The starting design was a 121-residue nanobody directed at UPF0235 protein ENJ46_01655 from Robiginitomaculaceae.

Target sequence: MAMPANPKDSPLQKAWRTDKEGVLLRIYLTPKASMDKVGEVFEHPSGAVIKASVRALPDKGKANQAIIKLLSKEFRRPKTSLDLVSGMQSRVKTVRFNGNSTEIAKLFEKRFLSGGLV

Starting nanobody: QVQLQESGGGLVQAGGSLRLSCTYSGQTSSFYVMGWFRQAPGKERETVATIGESGAVTQYADAVKGRFTISRDNAKDTVYLEMNSLKPEDTAVYYCASRGFVVRRREFPNWGQGTQVTVSS

Backbone model:
Amino acid sequence: MAMPANPKDSPLQKAWRTDKEGVLLRIYLTPKASMDKVGEVFEHPSGAVIKASVRALPDKGKANQAIIKLLSKEFRRPKTSLDLVSGMQSRVKTVRFNGNSTEIAKLFEKRFLSGGLV
Amino acid sequence: QVQLQESGGGLVQAGGSLRLSCTYSGQTSSFYVMGWFRQAPGKERETVATIGESGAVTQYADAVKGRFTISRDNAKDTVYLEMNSLKPEDTAVYYCASRGFVVRRREFPNWGQGTQVTVSS
């Protein structure tokens, strides 16, 4: 029984992409939350994102600073190697992890390929 | 449209080896996770091994750990299953399958036609 594919059944893009200088990670950030947490992959209308939360308020860039600190801790990477490159005023943000892009992509795959492969 | 094509099946004596290949084509996002599955007559299809896009994350069914190795060559759009120390219990139709990075219920939406592996005692 072959039916035309429904657009909502199309394969989803992963939440990161590599380039020559590192890896760009897409985040959906919830500020003013009860805890600082890096969560799992989420299907957003704009594509796949990693859900994350911070206690910090959204005002005056505090949430933006908090997500950089949280990601630095989660992946054991210096804060100075992470840049918020888009989404300063949005919950959907893109953070560049500068460094060896192959190594960083493997770290993301290990962390975010949900529940292992089974 | 996604296409997957298995090859390398056949008849082999217990203790022998086979290498299965699966070539694939279509949208790159459809192949973030590749897997080998098998189905013996009268049994449910089961996972044999899976591998992520980078090759850094793999998983194996307990029954095949230490005997089977999954690998992939992204430049050739091919995933492999190297099967060693084969047992009659490994007799099945082996399927290549793929999925994207985020899927509902971890389902594999894309499947090949299968290749028969028969292990004689």

Every structure and outcome here came from computation, not from an experiment. Residues are numbered sequentially along each chain, not by an antibody convention.

The nanobody's CDR2 lay against a target helix, where binder E53 and S54 hydrogen-bonded to target E109. E53 also formed a salt bridge with target K14, which met binder Y32. Binder V33, T50 and Q59 gathered around target L117. From CDR3, F101 reached among target K14, W16, V41, F112 and L113, with binder V102 alongside. Each mutant was made from the best design so far, called the template, and compared with it.

The sequence containing Y32D+Q59I+F101V was predicted to bind more loosely. It had no reliable placement on the target, so its contacts could not be read. Removing the aromatic rings beside target K14 and the amide that bonded to target L117's backbone may each have contributed. The template stayed unchanged.

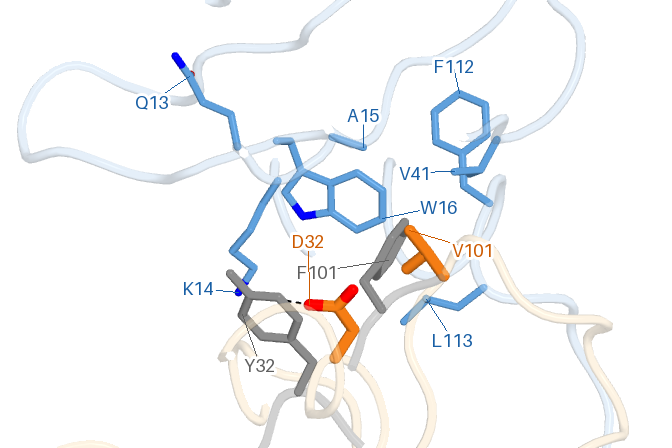
F101V and Y32D near target K14, W16, V41 and L113, with old side chains gray, new ones orange and target residues blue. Each close-up shows one of several predicted models, with close polar atoms joined by dashes; only those that persist from model to model count as bonds in the text.

My read on T28S+G52A was a predicted gain in affinity. Binder position 28 made no consistent contact before or after. G52 had only grazed target E109 and L113, whereas alanine rested against E109, and binder F101 and V103 gained backbone hydrogen bonds with target S114. The added methyl may have filled a small gap, though neither substitution was tested alone. This mutant became the template.

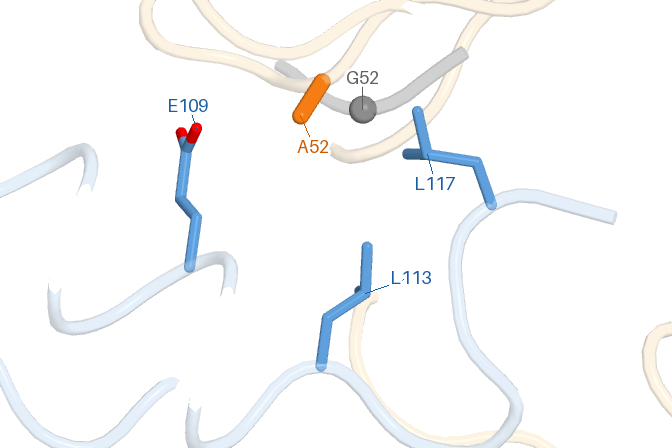
G52A near target E109, L113 and L117.

Introduced into the template, V33Y+V57W+R106T produced a large loss in predicted binding. Binder V33 had touched target L113 and L117, binder V57 had met target K106 and L117, and binder R106 had bonded to target G115's backbone. No dependable complex emerged. Large rings may have crowded spaces suited to valine, and threonine lacks arginine's reach. The mutant was dropped.

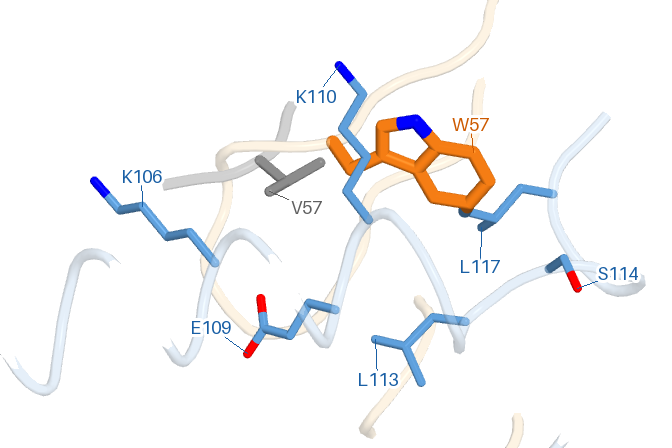
V57W near target K106, E109, K110 and L117.

Put simply, G100A+F101Q was expected to make the binder stick less tightly. Binder position 100 stayed without a regular partner. Q101 kept target K14 and W16 and bonded to the A15 backbone, but lost the ring's contacts with V41, F112 and L113 and the backbone bond to S114. The nanobody shifted, perhaps because an amide covered this hydrophobic patch poorly. Neither substitution was kept.

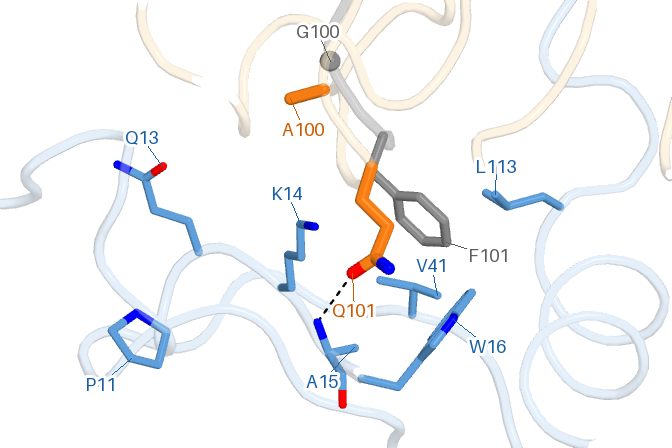
F101Q and G100A near target K14, A15, W16 and V41.

The sequence containing S54T bound more tightly in the prediction. Threonine preserved serine's hydrogen bonds to target E109 and added packing against A105, K106 and E109. The nanobody moved, bringing its A56 against target K110. Threonine carries a methyl beside its hydroxyl, which plausibly improved the fit to the helix without sacrificing polar bonds. S54T was carried forward.

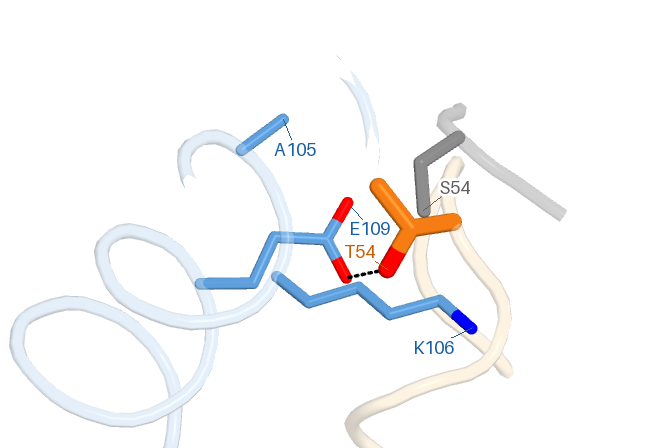
S54T near target A105, K106 and E109.

For F101H, my read was a large predicted loss in affinity. Histidine retained target K14, A15 and W16 and gained hydrogen bonds to the Q13 and A15 backbone, but gave up V41, A48 and L113. In this template, the new polar bonds apparently could not repay the lost hydrophobic contact. F101 stayed.

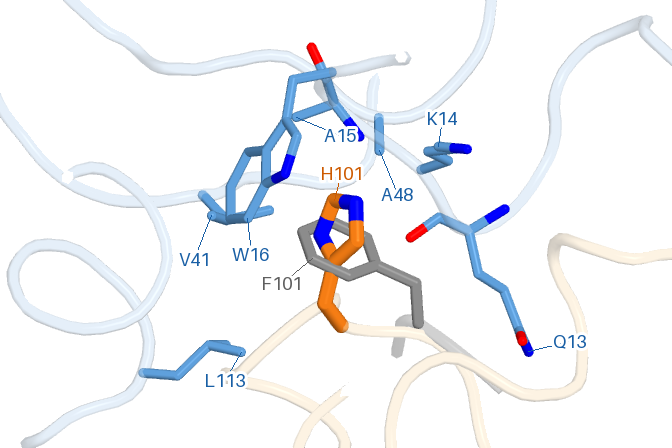
F101H near target A15, W16, V41, A48 and L113.

Added to the template, S29Y+E53F produced a gain in computed binding. Binder S29 had only brushed target P11, while tyrosine lay against K8 and Q13. Binder F53 lost the salt bridge to target K14 but kept the backbone bond to E109 and removed a negative charge from beside that glutamate. Broader contact, reduced repulsion or both could explain the gain. Both substitutions were kept.

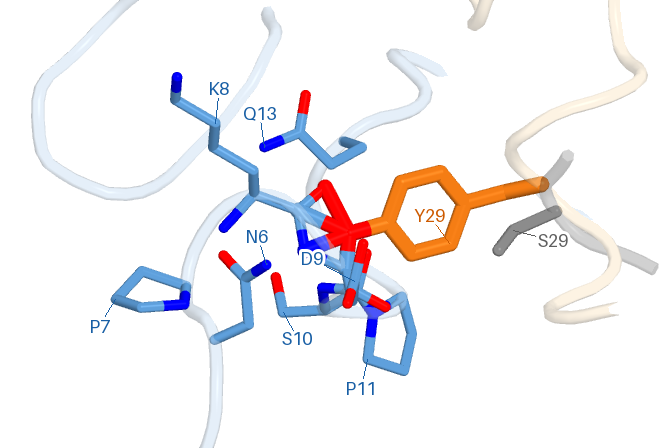
S29Y near target K8, P11 and Q13.

In short, Y32I+F101H+R105G was predicted to make the binder stick more tightly. Binder I32 gave up tyrosine's contacts with target K14 and E109, and binder S28 gained a hydrogen bond to K14. H101 met target K14, A15, W16 and, this time, L113, and bonded to the A15 backbone. Binder position 105 had no consistent contact either way. Since F101H alone had fared badly in an earlier template, its effect probably depended on its surroundings, or the other substitutions outweighed it. All three entered the template.

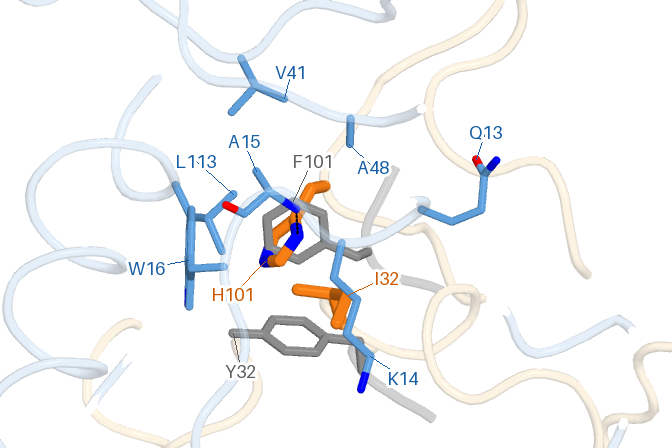
F101H and Y32I near target K14, A15, W16 and L113.

The mutant carrying Y29G+F53Y was modelled as binding more loosely. Binder Y29 had bonded to target K8's backbone and leaned on D9, Q13 and K14, whereas glycine only skimmed Q13 and K14. Binder position 53 kept its backbone bond to target E109, so losing Y29 seemed the likelier cause. The template was retained.

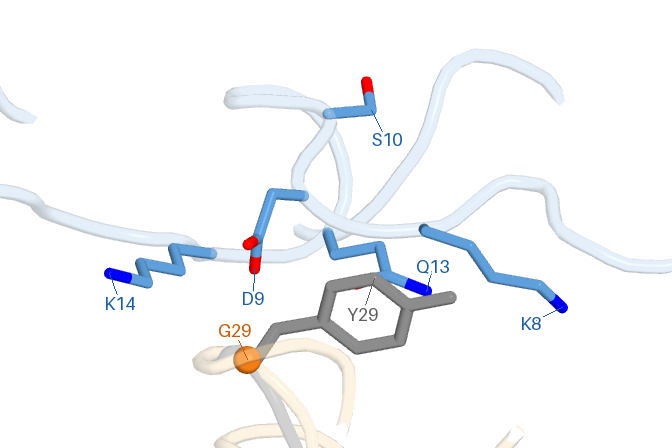
Y29G near target K8, D9, Q13 and K14.

I read G55F+A56H as a large loss in predicted affinity. Binder G55 had lain just within reach of target E109, and binder A56 against target K106. The mutant could not be placed with confidence. This turn may have lacked room for rings beside the helix, or needed glycine's flexibility. Both substitutions were discarded.

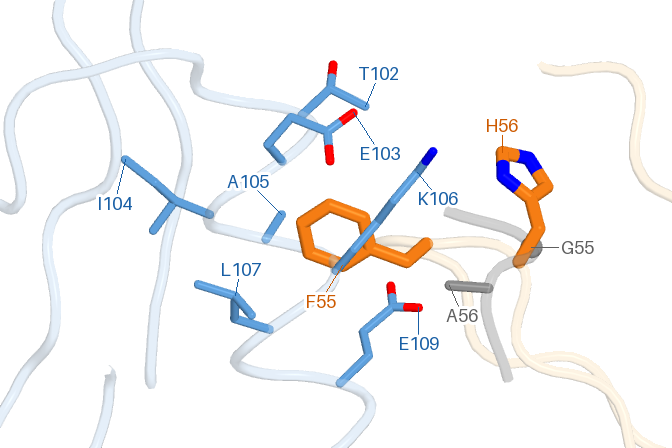
G55F and A56H, laid onto the earlier design's pose, near target A105, K106 and E109.

Introduced into the template, S28N+Y29W+H101Y caused a steep drop in predicted binding. Binder N28 lost serine's hydrogen bonds to target D9 and K14. The nanobody shifted, and its W29 settled against target L12, E43, G47 and A48. Binder Y101 gained target V41 and A48, but binder F53 lost its bond to target E109. The new packing apparently did not make up for the broken bonds, and the template stood.

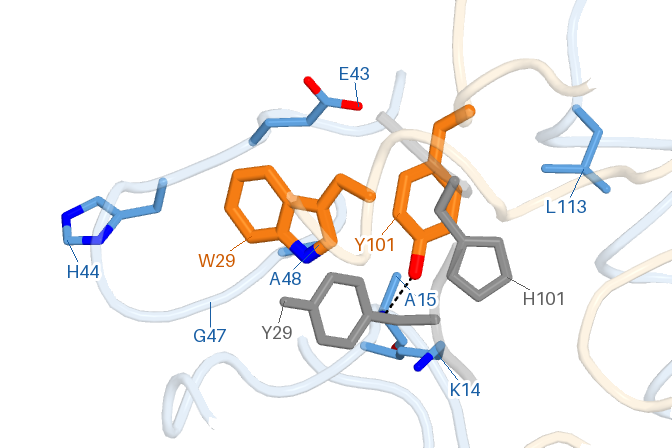
H101Y and Y29W near target A15, E43, A48 and L113.

Put simply, T54H+H101W was expected to make the binder stick far less tightly. Binder H54 reached target W16 but lost K106 and threonine's side-chain bond to E109. Binder W101 added target V41 and A48 while losing the bond to A15, and binder S28 let go of target K14. Larger rings seemed a poor trade for those hydrogen bonds. Neither was adopted.

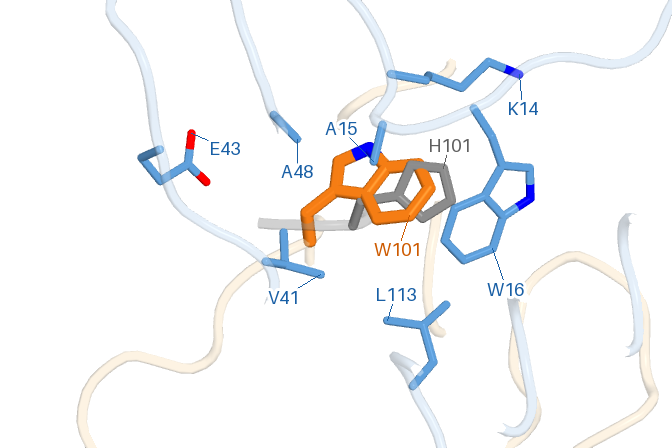
H101W near target A15, W16, V41 and A48.

The sequence containing Y29L+H101V was predicted to bind far more loosely. No trustworthy arrangement emerged. Both substitutions replaced a polar ring with an aliphatic side chain unable to repeat the bonds to the target backbone at K8 or A15, which may explain the loss. The template kept both rings.

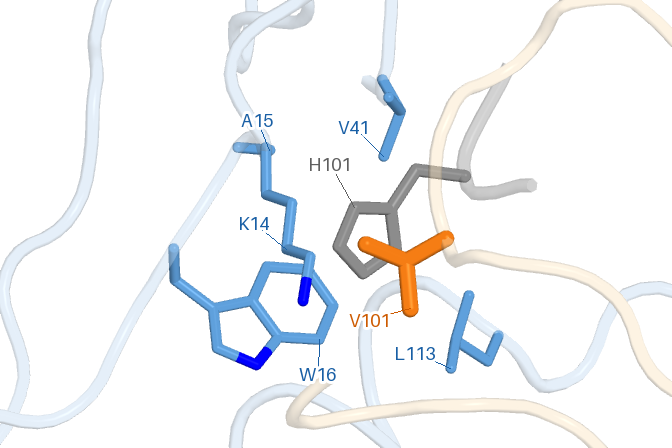
H101V near target K14, A15, W16 and L113.

My read on Y29W+A56T was a large loss in computed affinity. Binder T56 touched target K106 as alanine had. W29 kept target Q13 and K14 but lost D9 and the bond to K8, while binder Q27 and S28 also lost interactions with D9. Tyrosine's shape and hydroxyl may have helped seat CDR1, though A56T could have contributed. The mutant was set aside.

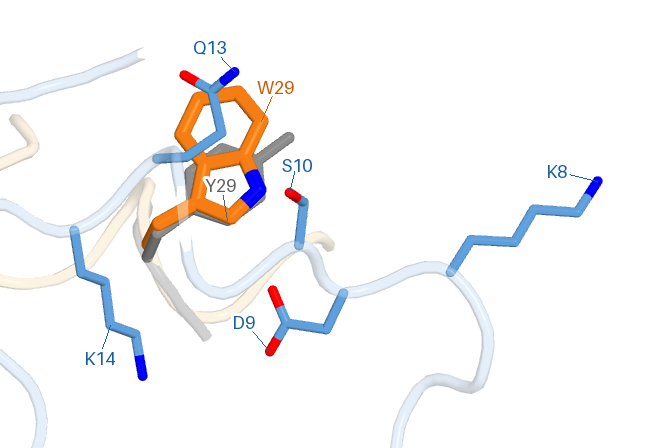
Y29W near target K8, D9, Q13 and K14.

Placed in the template, G26D produced a large loss in predicted binding. Glycine had scarcely met target N6, and aspartate found no stable partner. Yet the nanobody shifted, and its Q27 and S28 lost their hold on target D9. Aspartate may have restricted the loop's backbone or been repelled by D9. G26 remained.

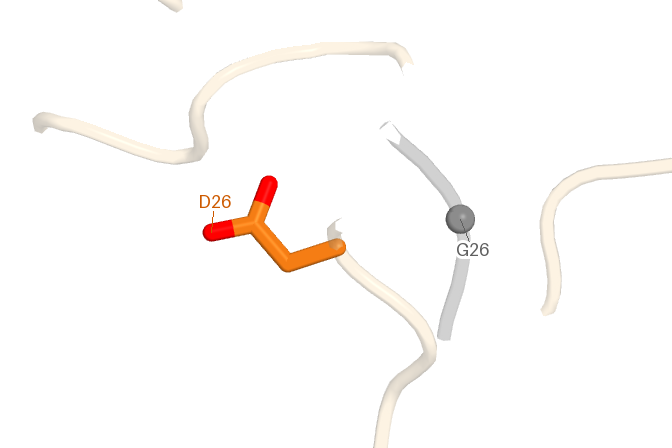
G26D, with the old binder laid onto the new pose and no target residue close enough to draw.

In short, A52D was predicted to make the binder stick far less tightly. Alanine had rested against target E109, and the mutant found no convincing position. A carboxylate in that close space probably brought both crowding and charge repulsion. A52 was retained.

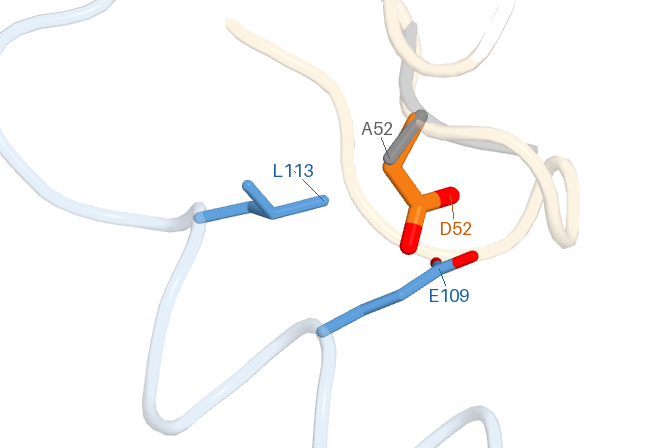
A52D, laid onto the earlier design's pose, near target E109 and L113.

The best design overall carried T28S+S29Y+Y32I+G52A+E53F+S54T+F101H+R105G. It was predicted to bind far better than the start, through a confidently modelled interface.

Final nanobody: QVQLQESGGGLVQAGGSLRLSCTYSGQSYSFIVMGWFRQAPGKERETVATIAFTGAVTQYADAVKGRFTISRDNAKDTVYLEMNSLKPEDTAVYYCASRGHVVRGREFPNWGQGTQVTVSS

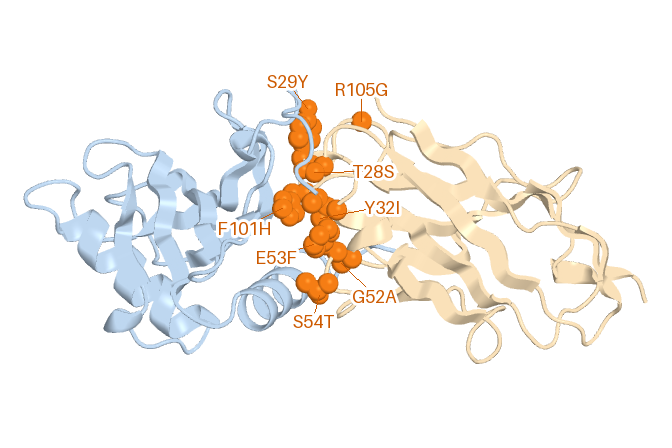
The whole final complex, with the target pale blue, the binder pale orange and side chains that differ from the start as orange spheres.

Against the target helix bearing A105, K106 and E109, the predictions favored a compact, uncharged CDR2 surface, with alanine at binder position 52 and threonine at 54 to combine packing with hydrogen bonding. Along target K8 to K14, they favored the hydroxyl-bearing binder residues S28 and Y29. Beside target A15, W16 and L113, they favored a single ring at binder position 101: phenylalanine at first, and histidine only in company with other substitutions. Binder V57 on the helix, T50 and Q59 at target L117, V102 at target V41 and R104 paired with target E43 rounded out the interface.

The predictions disfavored aspartate at binder positions 26 and 52, mutants that replaced Y29, and those with bulky rings at 54 to 57. Most of these lessons came from combined substitutions, so they are best treated as preferences within a particular template.